Mutating a nanobody against a bacterial zinc finger protein

The starting design is a nanobody of 118 residues that sits against the helices of a bacterial CHC2-type zinc finger domain-containing protein. The target shown may be just one domain of that protein.

Target sequence: MNFEQIRKAAEEMGVNVQHAVWCRLRYLRQQMQREVAELEFWAESECPTASAFFKRHMETVTKLAREARALSLAAKEPPRERKEDHITDEQIEAARTADVRALIDFDRQGKATAPCHEDKRPSLVFLSRTGKAWCPVCDRKFNAVDWLMETEGLTFPEAVRRLAA

Starting design: EVQLVESGGGLVQPGGSLRLSCTASGMLSGLPEMGWYRQAPGNQRELAATILDYDFEYYADSVKGRFTISRDKNTVYLQMNSLKPEDTAVYYCHLLALRFSSGERDYWGQGTQVTVSS

Folding the sequences together gives this model.
Amino acid sequence: MNFEQIRKAAEEMGVNVQHAVWCRLRYLRQQMQREVAELEFWAESECPTASAFFKRHMETVTKLAREARALSLAAKEPPRERKEDHITDEQIEAARTADVRALIDFDRQGKATAPCHEDKRPSLVFLSRTGKAWCPVCDRKFNAVDWLMETEGLTFPEAVRRLAA
Amino acid sequence: EVQLVESGGGLVQPGGSLRLSCTASGMLSGLPEMGWYRQAPGNQRELAATILDYDFEYYADSVKGRFTISRDKNTVYLQMNSLKPEDTAVYYCHLLALRFSSGERDYWGQGTQVTVSS
């Protein structure tokens, strides 16, 4: 079983995922123990086919060890500095200074569709003095972060990360 | 035979920190599971933390976020922060080894007392 299979099963059963991983790793070690006992038996056997059985059991131990390694690595917690909600001041500043015209398709008259109301004609304009998009109907102004939050439903951290990438 | 040597216990005030260490000596094969169990007076011995193959760490809910287990070769460490009176117990180093001839084998340290008292 891989990590995703264990995670899904644990969530369905209401069990802590890390506990389920620990139980699986203990199970894999128990299986390796059984295979090691077979290796001991066939290592001492004088049967003509003993080397073939020894090799098969060794391959099984190798497979179990690789599964345990892969599961252990997949289940490790990510570094703390990579928390999804954490954003830096540098990322915020980059996002705040992003050019909103990279996100909004203004026409030849300098107009675009406003996101804050239903519009029969484009009413959104770019304010060169402030670098914001402005809806004169709703009197709302949008920088690039505001735009992503309004039009794509992103949270503030999500919008900042999008723009600082 | 495997022997476990523990150190680092003692008396500490609530909110304080201690670091336990346990060094395994003797013949070790494979990647042993090492960890710490604890036993408070009147209770059964319970897992506090363990470190498995490829440094997978597992913690009891009661210590998660406060205790950190780590390993350097044959020595395992338990960093215990934000200690509470409820953490008062004898802490036992535990090693679970795979052996070619005998399967899994449990080894236990002598125990070290940790007391958290104001």

Residues are numbered sequentially along each chain, not by an antibody scheme. Structures and binding effects alike are computed, not measured.

The binder's CDR2 loop supplies much of the interface. Its Thr50, Leu52, Phe56 and Tyr58 gather around target Trp22, joined by framework Leu47, while its Tyr54 lies against target Arg69 and Ser72. In CDR1, Glu33 forms a salt bridge with target Arg26. In CDR3, Leu98 rests on target Arg29 and Gln33, and Phe100 on target Val36 and Glu40. Every mutation below is made in the binder, and each variant is built on and compared with the best design so far.

1. Will the target be bound less tightly after Phe100 to Leu in CDR3? Prediction: No, about equally tightly. The phenyl ring lies against target Val36 and Glu40, whereas the smaller leucine reaches only Val36. An aliphatic side chain seems to serve that hydrophobic spot as well as a ring does. With nothing gained, Phe100 stays.

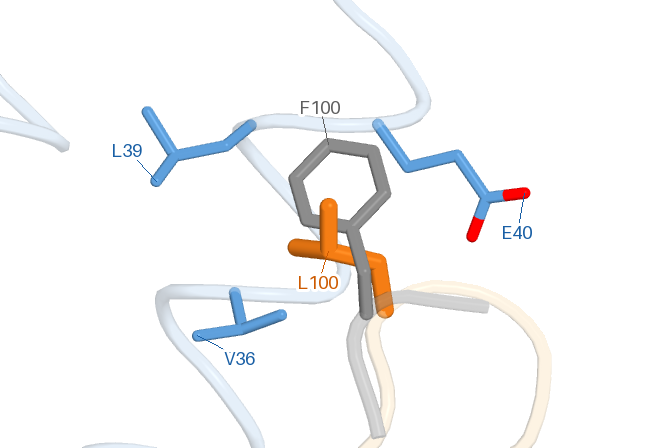
Phe100 to Leu beside target Val36, Leu39 and Glu40, with the old side chain gray, the new one orange and target residues blue. Dashes in these pictures mark polar contacts in a single prediction; the description keeps to bonds found in a majority of the models.

2. Should we expect Tyr58 to Trp in CDR2, together with Phe100 to His in CDR3, to keep, gain or lose binding? Prediction: It is likely to lose binding. Tyr58 fits against target Gln18, His19 and Trp22 and hydrogen bonds to His19, while Phe100 covers target Val36 and Glu40. The variant cannot be placed reliably, so its contacts are unknown. Tryptophan lacks the hydroxyl and histidine is more polar than phenylalanine, so either could be responsible. Neither is kept.

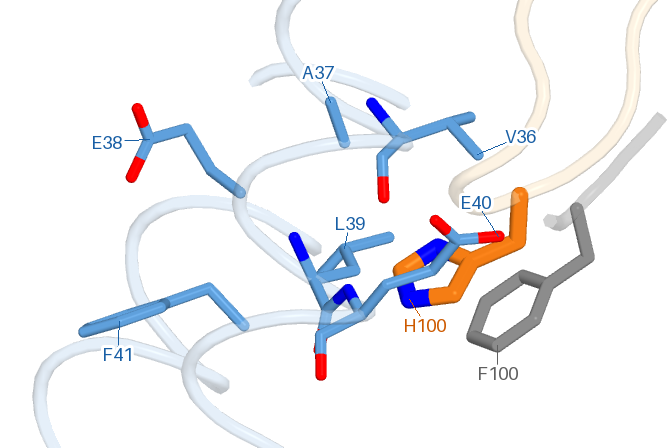
Phe100 to His, overlaid on the earlier design's pose, with target Val36 through Phe41.

3. Does the variant with Pro32 to Tyr in CDR1 and Tyr54 to Phe in CDR2 bind less well than the best design so far? Prediction: No, it binds better. Pro32 makes no consistent contact, and Tyr32 only grazes target Arg29. Without its hydroxyl, ring 54 keeps target Arg69 but trades Ser72 and Lys76 for Ala65 and Ala68, a nonpolar patch that plausibly suits phenylalanine. Binder Leu31 now meets target Met32, and binder Leu96 gains a backbone hydrogen bond with target Arg29, while binder Thr50 and Asp53 lose their respective contacts with target Trp22 and Ser72. The credit cannot be divided, and both mutations go forward.

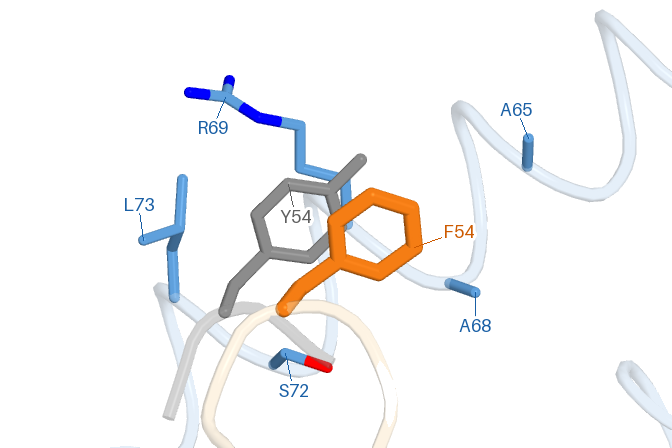
Tyr54 to Phe among target Ala65, Ala68, Arg69, Ser72 and Leu73.

4. If Leu31 to Ile in CDR1 were adopted, would it be worth keeping? Prediction: No, binding declines with it. Leu31 leans on target Met32, and no dependable pose emerges for the isoleucine variant. The two side chains are alike in size and hydrophobicity, so shape is the likely issue: branching next to the backbone may disturb the loop or its fit. Leu31 stays.

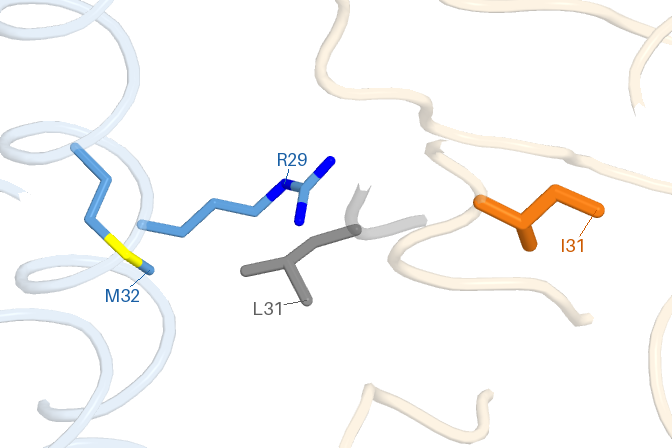
Leu31 to Ile, superimposed on the earlier design's pose, near target Arg29 and Met32.

5. Could Leu52 to Asp in CDR2, with Ser102 to Arg in CDR3, cost the binder some of its grip? Prediction: No, the grip stays much as before. Residue 52 exchanges packing against target Trp22 and Leu25 for a hydrogen bond to Ser72, and Arg102 reaches target Glu40, where the serine has no lasting contact. The binder shifts, gaining hydrogen bonds to target Trp22 and Arg26 but losing contacts with Arg29 and Ala68. Gains and losses appear to cancel, and the pair is set aside.

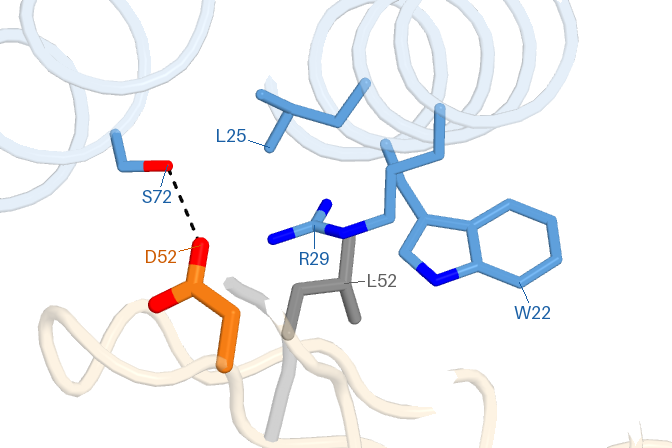
Leu52 to Asp with target Trp22, Leu25, Arg29 and Ser72.

6. Would Phe56 to Tyr in CDR2 tighten or loosen the grip? Prediction: Probably neither. Phe56 nestles among target Gln18, Val21, Trp22, Leu25, Ser72 and Ala75. Tyrosine keeps most of that packing and hydrogen bonds to the backbone of target Gln18, but loses Trp22. Binder Phe100 also picks up target Leu39. The site seems to accept either ring, and Phe56 is retained.

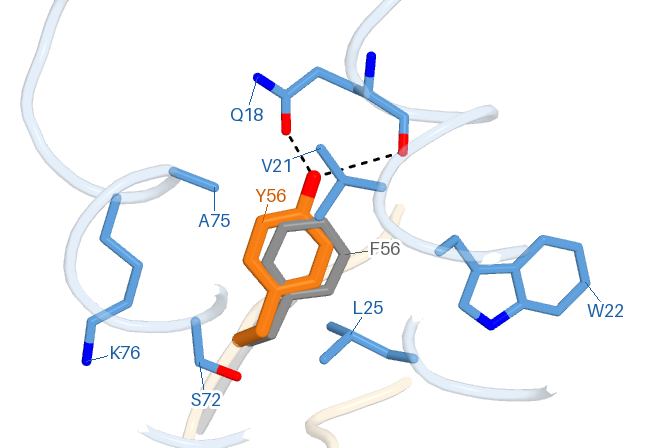
Phe56 to Tyr amid target Gln18, Val21, Trp22, Leu25, Ser72 and Ala75.

7. Will the target be held less tightly after Ala97 to Arg in CDR3? Prediction: Yes, less tightly. Both side chains merely brush target Arg29, though binder Glu33 stops packing against that residue in the variant. A new positive charge near a target arginine might be unfavorable in this pose, but such faint contacts explain little. The mutation is not carried forward from this variant.

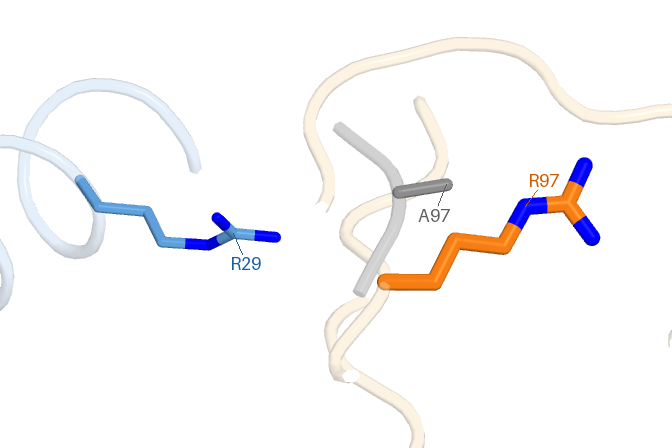
Ala97 to Arg next to target Arg29.

8. Is a variant with Leu52 to Lys and Phe54 to Tyr, both in CDR2, expected to keep, gain or lose binding? Prediction: It is likely to lose a great deal. Leu52 rests on target Trp22 and Leu25, and Phe54 on target Ala65, Ala68 and Arg69. The variant's own placement is uncertain. Lysine would bring a long, charged chain to a hydrophobic surface flanked by arginines, and tyrosine undoes part of variant 3. Their effects cannot be separated, and both are dropped.

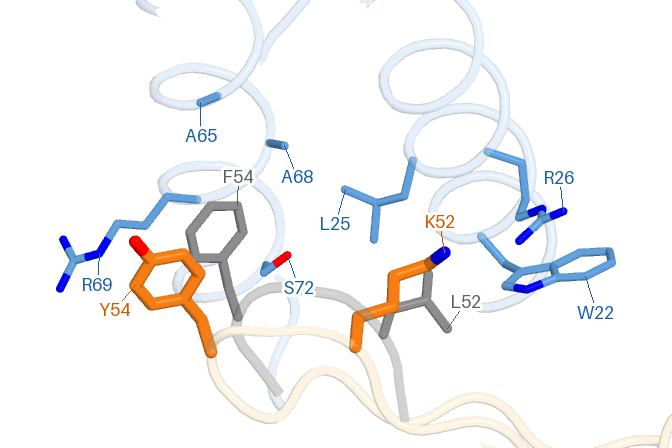
Leu52 to Lys and Phe54 to Tyr, overlaid on the earlier design's pose, with target Trp22, Leu25, Arg26, Ala65, Ala68, Arg69 and Ser72.

9. Does the Leu52 to Asn variant bind less well than the best design so far? Prediction: No, it binds better. Asparagine gives up leucine's packing on target Trp22 and Leu25 and hydrogen bonds to Ser72. As the binder resettles, its Thr50 hydrogen bonds to target Trp22 and its Phe54 meets target Ser72, although its Glu33 and Asp53 lose salt bridges to target Arg29. A short, neutral amide may suit this spot because it pairs with the serine hydroxyl without burying a charge. Asn52 goes forward.

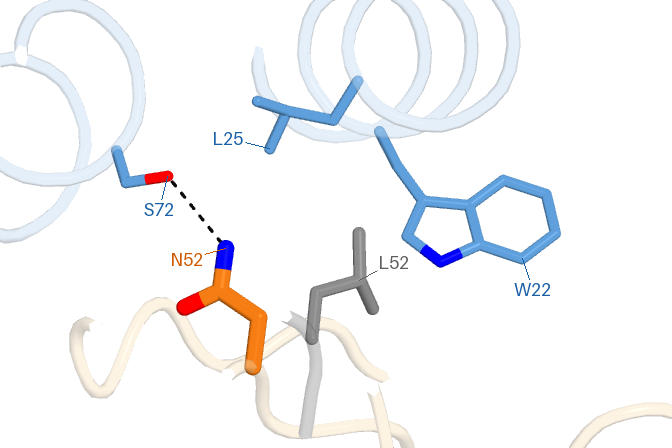
Leu52 to Asn beside target Trp22, Leu25 and Ser72.

10. Would Asn52 to Gly be worth keeping for the sake of binding? Prediction: No, binding declines. With no side chain, glycine loses the hydrogen bond to target Ser72, and binder Phe54 leaves that serine too. Binder Asp53 regains its salt bridge to target Arg29, apparently without making up the difference. This suggests that the contacts with target Ser72 matter, although a more flexible loop could also contribute. Asn52 stays.

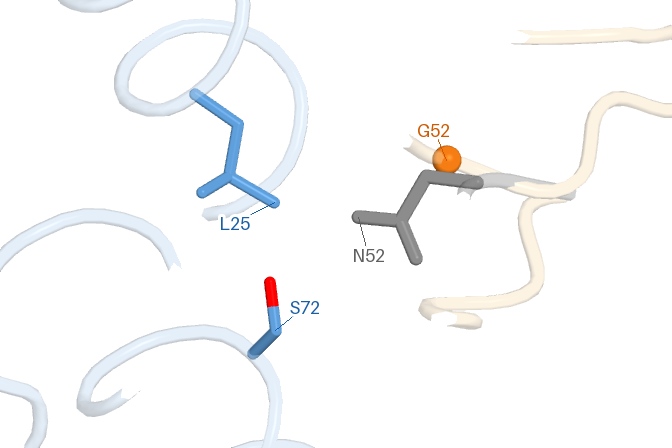
Asn52 to Gly near target Leu25 and Ser72.

11. Could Phe56 to Asn cost the binder some of its grip? Prediction: Yes, the grip loosens sharply. The ring fills a largely hydrophobic site lined by target Val21, Trp22, Leu25 and Ala75, and without it the binder finds no convincing position. Since tyrosine is tolerated here, the likely need is for a large aromatic surface, which a small polar amide cannot supply. Phe56 remains.

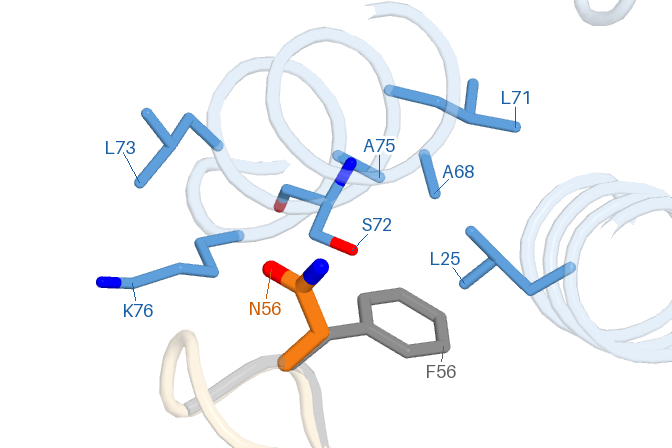
Phe56 to Asn, placed on the earlier design's pose, with target residues including Leu25, Ser72, Ala75 and Lys76.

12. Would Tyr58 to His tighten or loosen the hold on the target? Prediction: Loosen it, by a lot. Tyr58 combines packing on target Gln18, His19 and Trp22 with a hydrogen bond to His19. The variant's contacts cannot be read with confidence, but histidine is shorter and probably cannot do both jobs. The loss in variant 2, which includes tryptophan here, is also consistent with a specific fit. Tyr58 is kept.

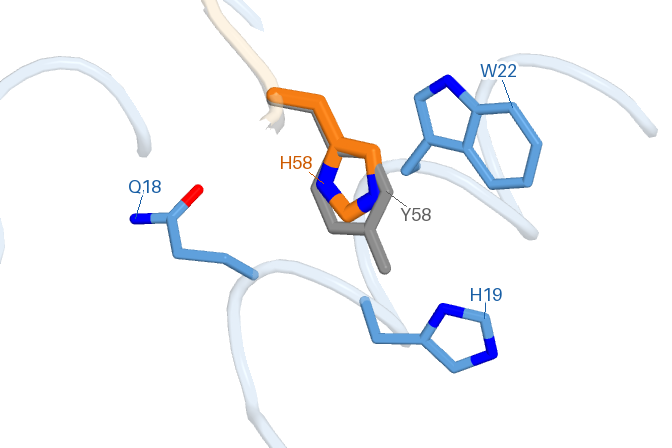
Tyr58 to His, overlaid on the earlier design's pose, beside target Gln18, His19 and Trp22.

13. Will the target be bound less tightly after Gly30 to Phe in CDR1? Prediction: No, more tightly. Glycine has no stable contact, whereas the new ring lies against target Met32 and Ala65. Covering these nonpolar side chains is a plausible source of the gain. The pose also moves, so that binder Arg99 makes a backbone hydrogen bond with target Gln33 and binder Leu98 leaves target Val36. Phe30 goes forward.

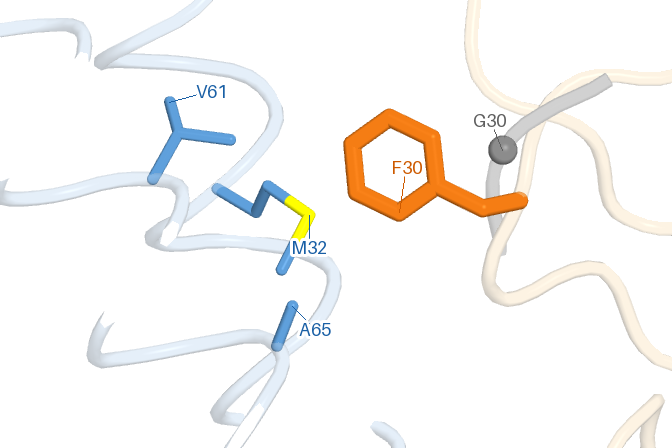
Gly30 to Phe with target Met32, Val61 and Ala65.

14. Should Ala97 to Arg with Leu98 to Val, both in CDR3, keep, gain or lose binding? Prediction: The pair is likely to gain binding. The pose adjusts, and valine keeps leucine's contacts with target Met32 and Gln33 while adding Val36. Perhaps the shorter chain lets the loop sit closer to the helix. Ala97 only skims target Gln33, and Arg97 only skims target Arg29 and Gln33. Arginine alone is unfavorable in variant 7, but the surrounding design now differs, so valine cannot take sole credit. Both are kept.

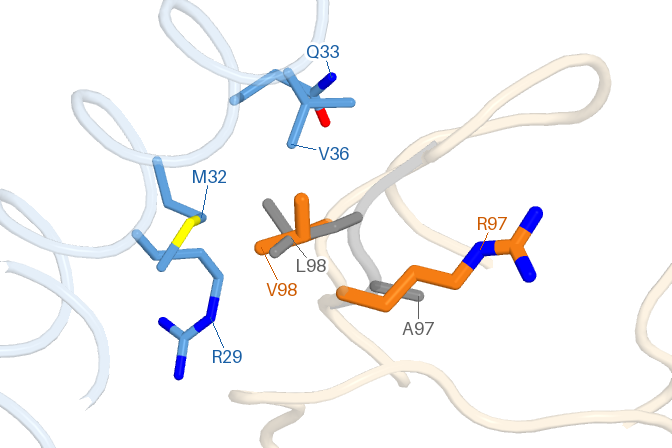
Ala97 to Arg and Leu98 to Val along target Arg29, Met32, Gln33 and Val36.

15. Does the variant with Asp55 to Thr in CDR2 and Leu96 to Lys in CDR3 bind less well than the best design so far? Prediction: Yes, far less well. Asp55 lightly touches target Lys76, and Leu96 lies against target Arg29. No trustworthy pose is found for the variant. Removing a negative charge near a lysine and adding a positive one near an arginine could each hurt. Neither mutation is kept.

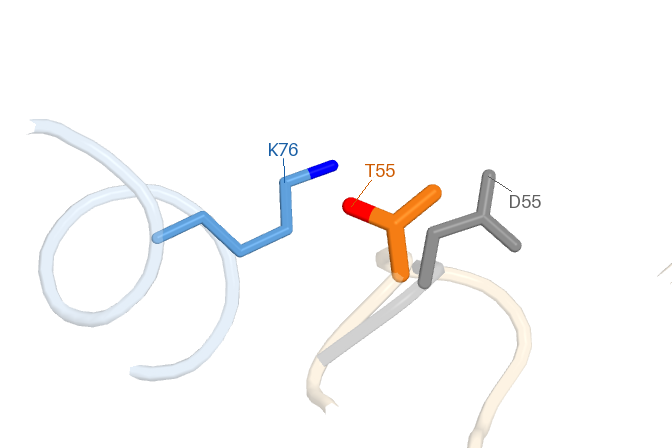
Asp55 to Thr, superimposed on the earlier design's pose, near target Lys76.

16. If Ser101 to His in CDR3 were adopted, would it be worth keeping? Prediction: Not especially, as binding barely changes. Both residues make a backbone hydrogen bond with target Glu40, an interaction that need not depend on the side chain. Histidine also rests against that glutamate, apparently to little effect. Ser101 stays.

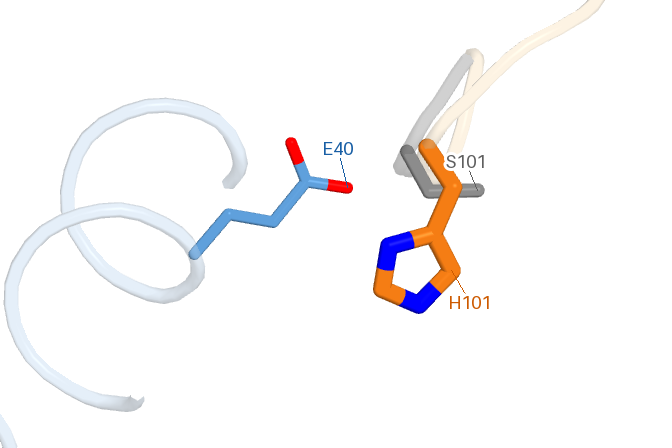
Ser101 to His beside target Glu40.

17. Could Asn52 to Gln, combined with Ser101 to His, cost the binder some of its grip? Prediction: Yes, the grip loosens greatly. Asn52 hydrogen bonds to target Ser72, and Ser101 to target Glu40, but the variant's pose is too uncertain to show what survives. Because His101 alone is neutral on this same design, glutamine is the likely cause. Its extra methylene may push the amide past the serine or crowd the interface. Both mutations are dropped.

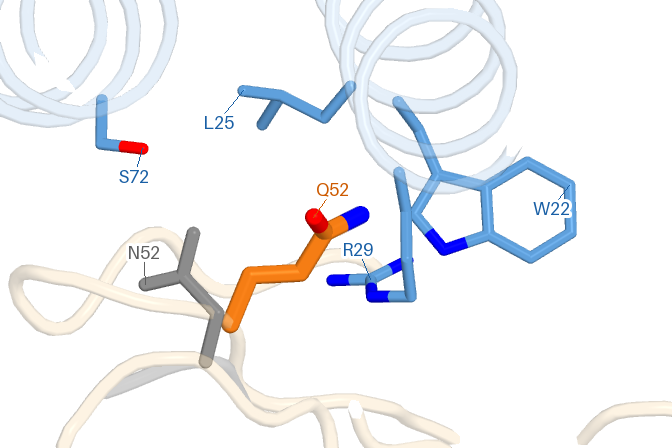
Asn52 to Gln, overlaid on the earlier design's pose, with target Trp22, Leu25, Arg29 and Ser72.

The best design overall is variant 14, which carries Gly30 to Phe, Pro32 to Tyr, Leu52 to Asn, Tyr54 to Phe, Ala97 to Arg and Leu98 to Val. It is predicted to bind far better than the starting design, and its interface is modelled with confidence.

Final design: EVQLVESGGGLVQPGGSLRLSCTASGMLSFLYEMGWYRQAPGNQRELAATINDFDFEYYADSVKGRFTISRDKNTVYLQMNSLKPEDTAVYYCHLLRVRFSSGERDYWGQGTQVTVSS

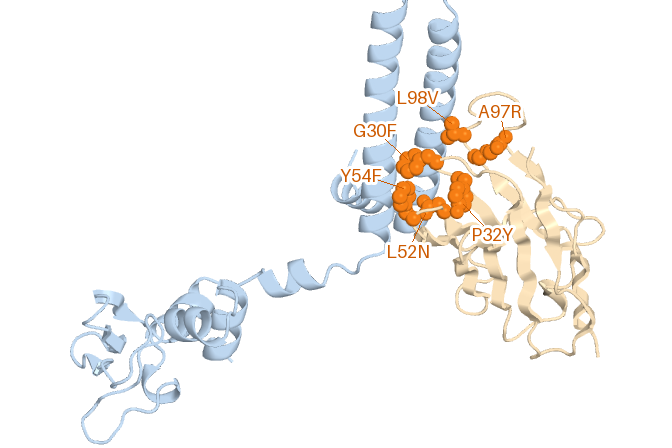
The whole final complex, with the target pale blue, the binder pale orange and the side chains that differ from the start as orange spheres.

So what does this target want from a binder? The predictions favor aromatic anchors around target Trp22: phenylalanine or tyrosine at binder position 56, and tyrosine at 58, where it also hydrogen bonds to target His19. At binder position 52 they favor asparagine, a short, neutral partner for target Ser72. Binder Glu33, Tyr37 and Thr50 add polar contacts with target Trp22 or Arg26, though no variant tests them.

Around this core, the predictions favor nonpolar side chains: binder Leu31 against target Met32 and Ala68, and phenylalanine or leucine at 100 against target Val36. Binder Phe30 helps when introduced, although it is not among the main contacts of the final pose. Binder Tyr32 with Phe54, and Arg97 with Val98, are supported only as pairs.

The predictions argue against asparagine at binder position 56, histidine at 58, isoleucine at 31, and glycine or, probably, a longer side chain in place of Asn52. They also advise care with positive charge near target Arg29, since both variants that introduce lysine fare badly and the result with binder Arg97 depends on the mutations around it.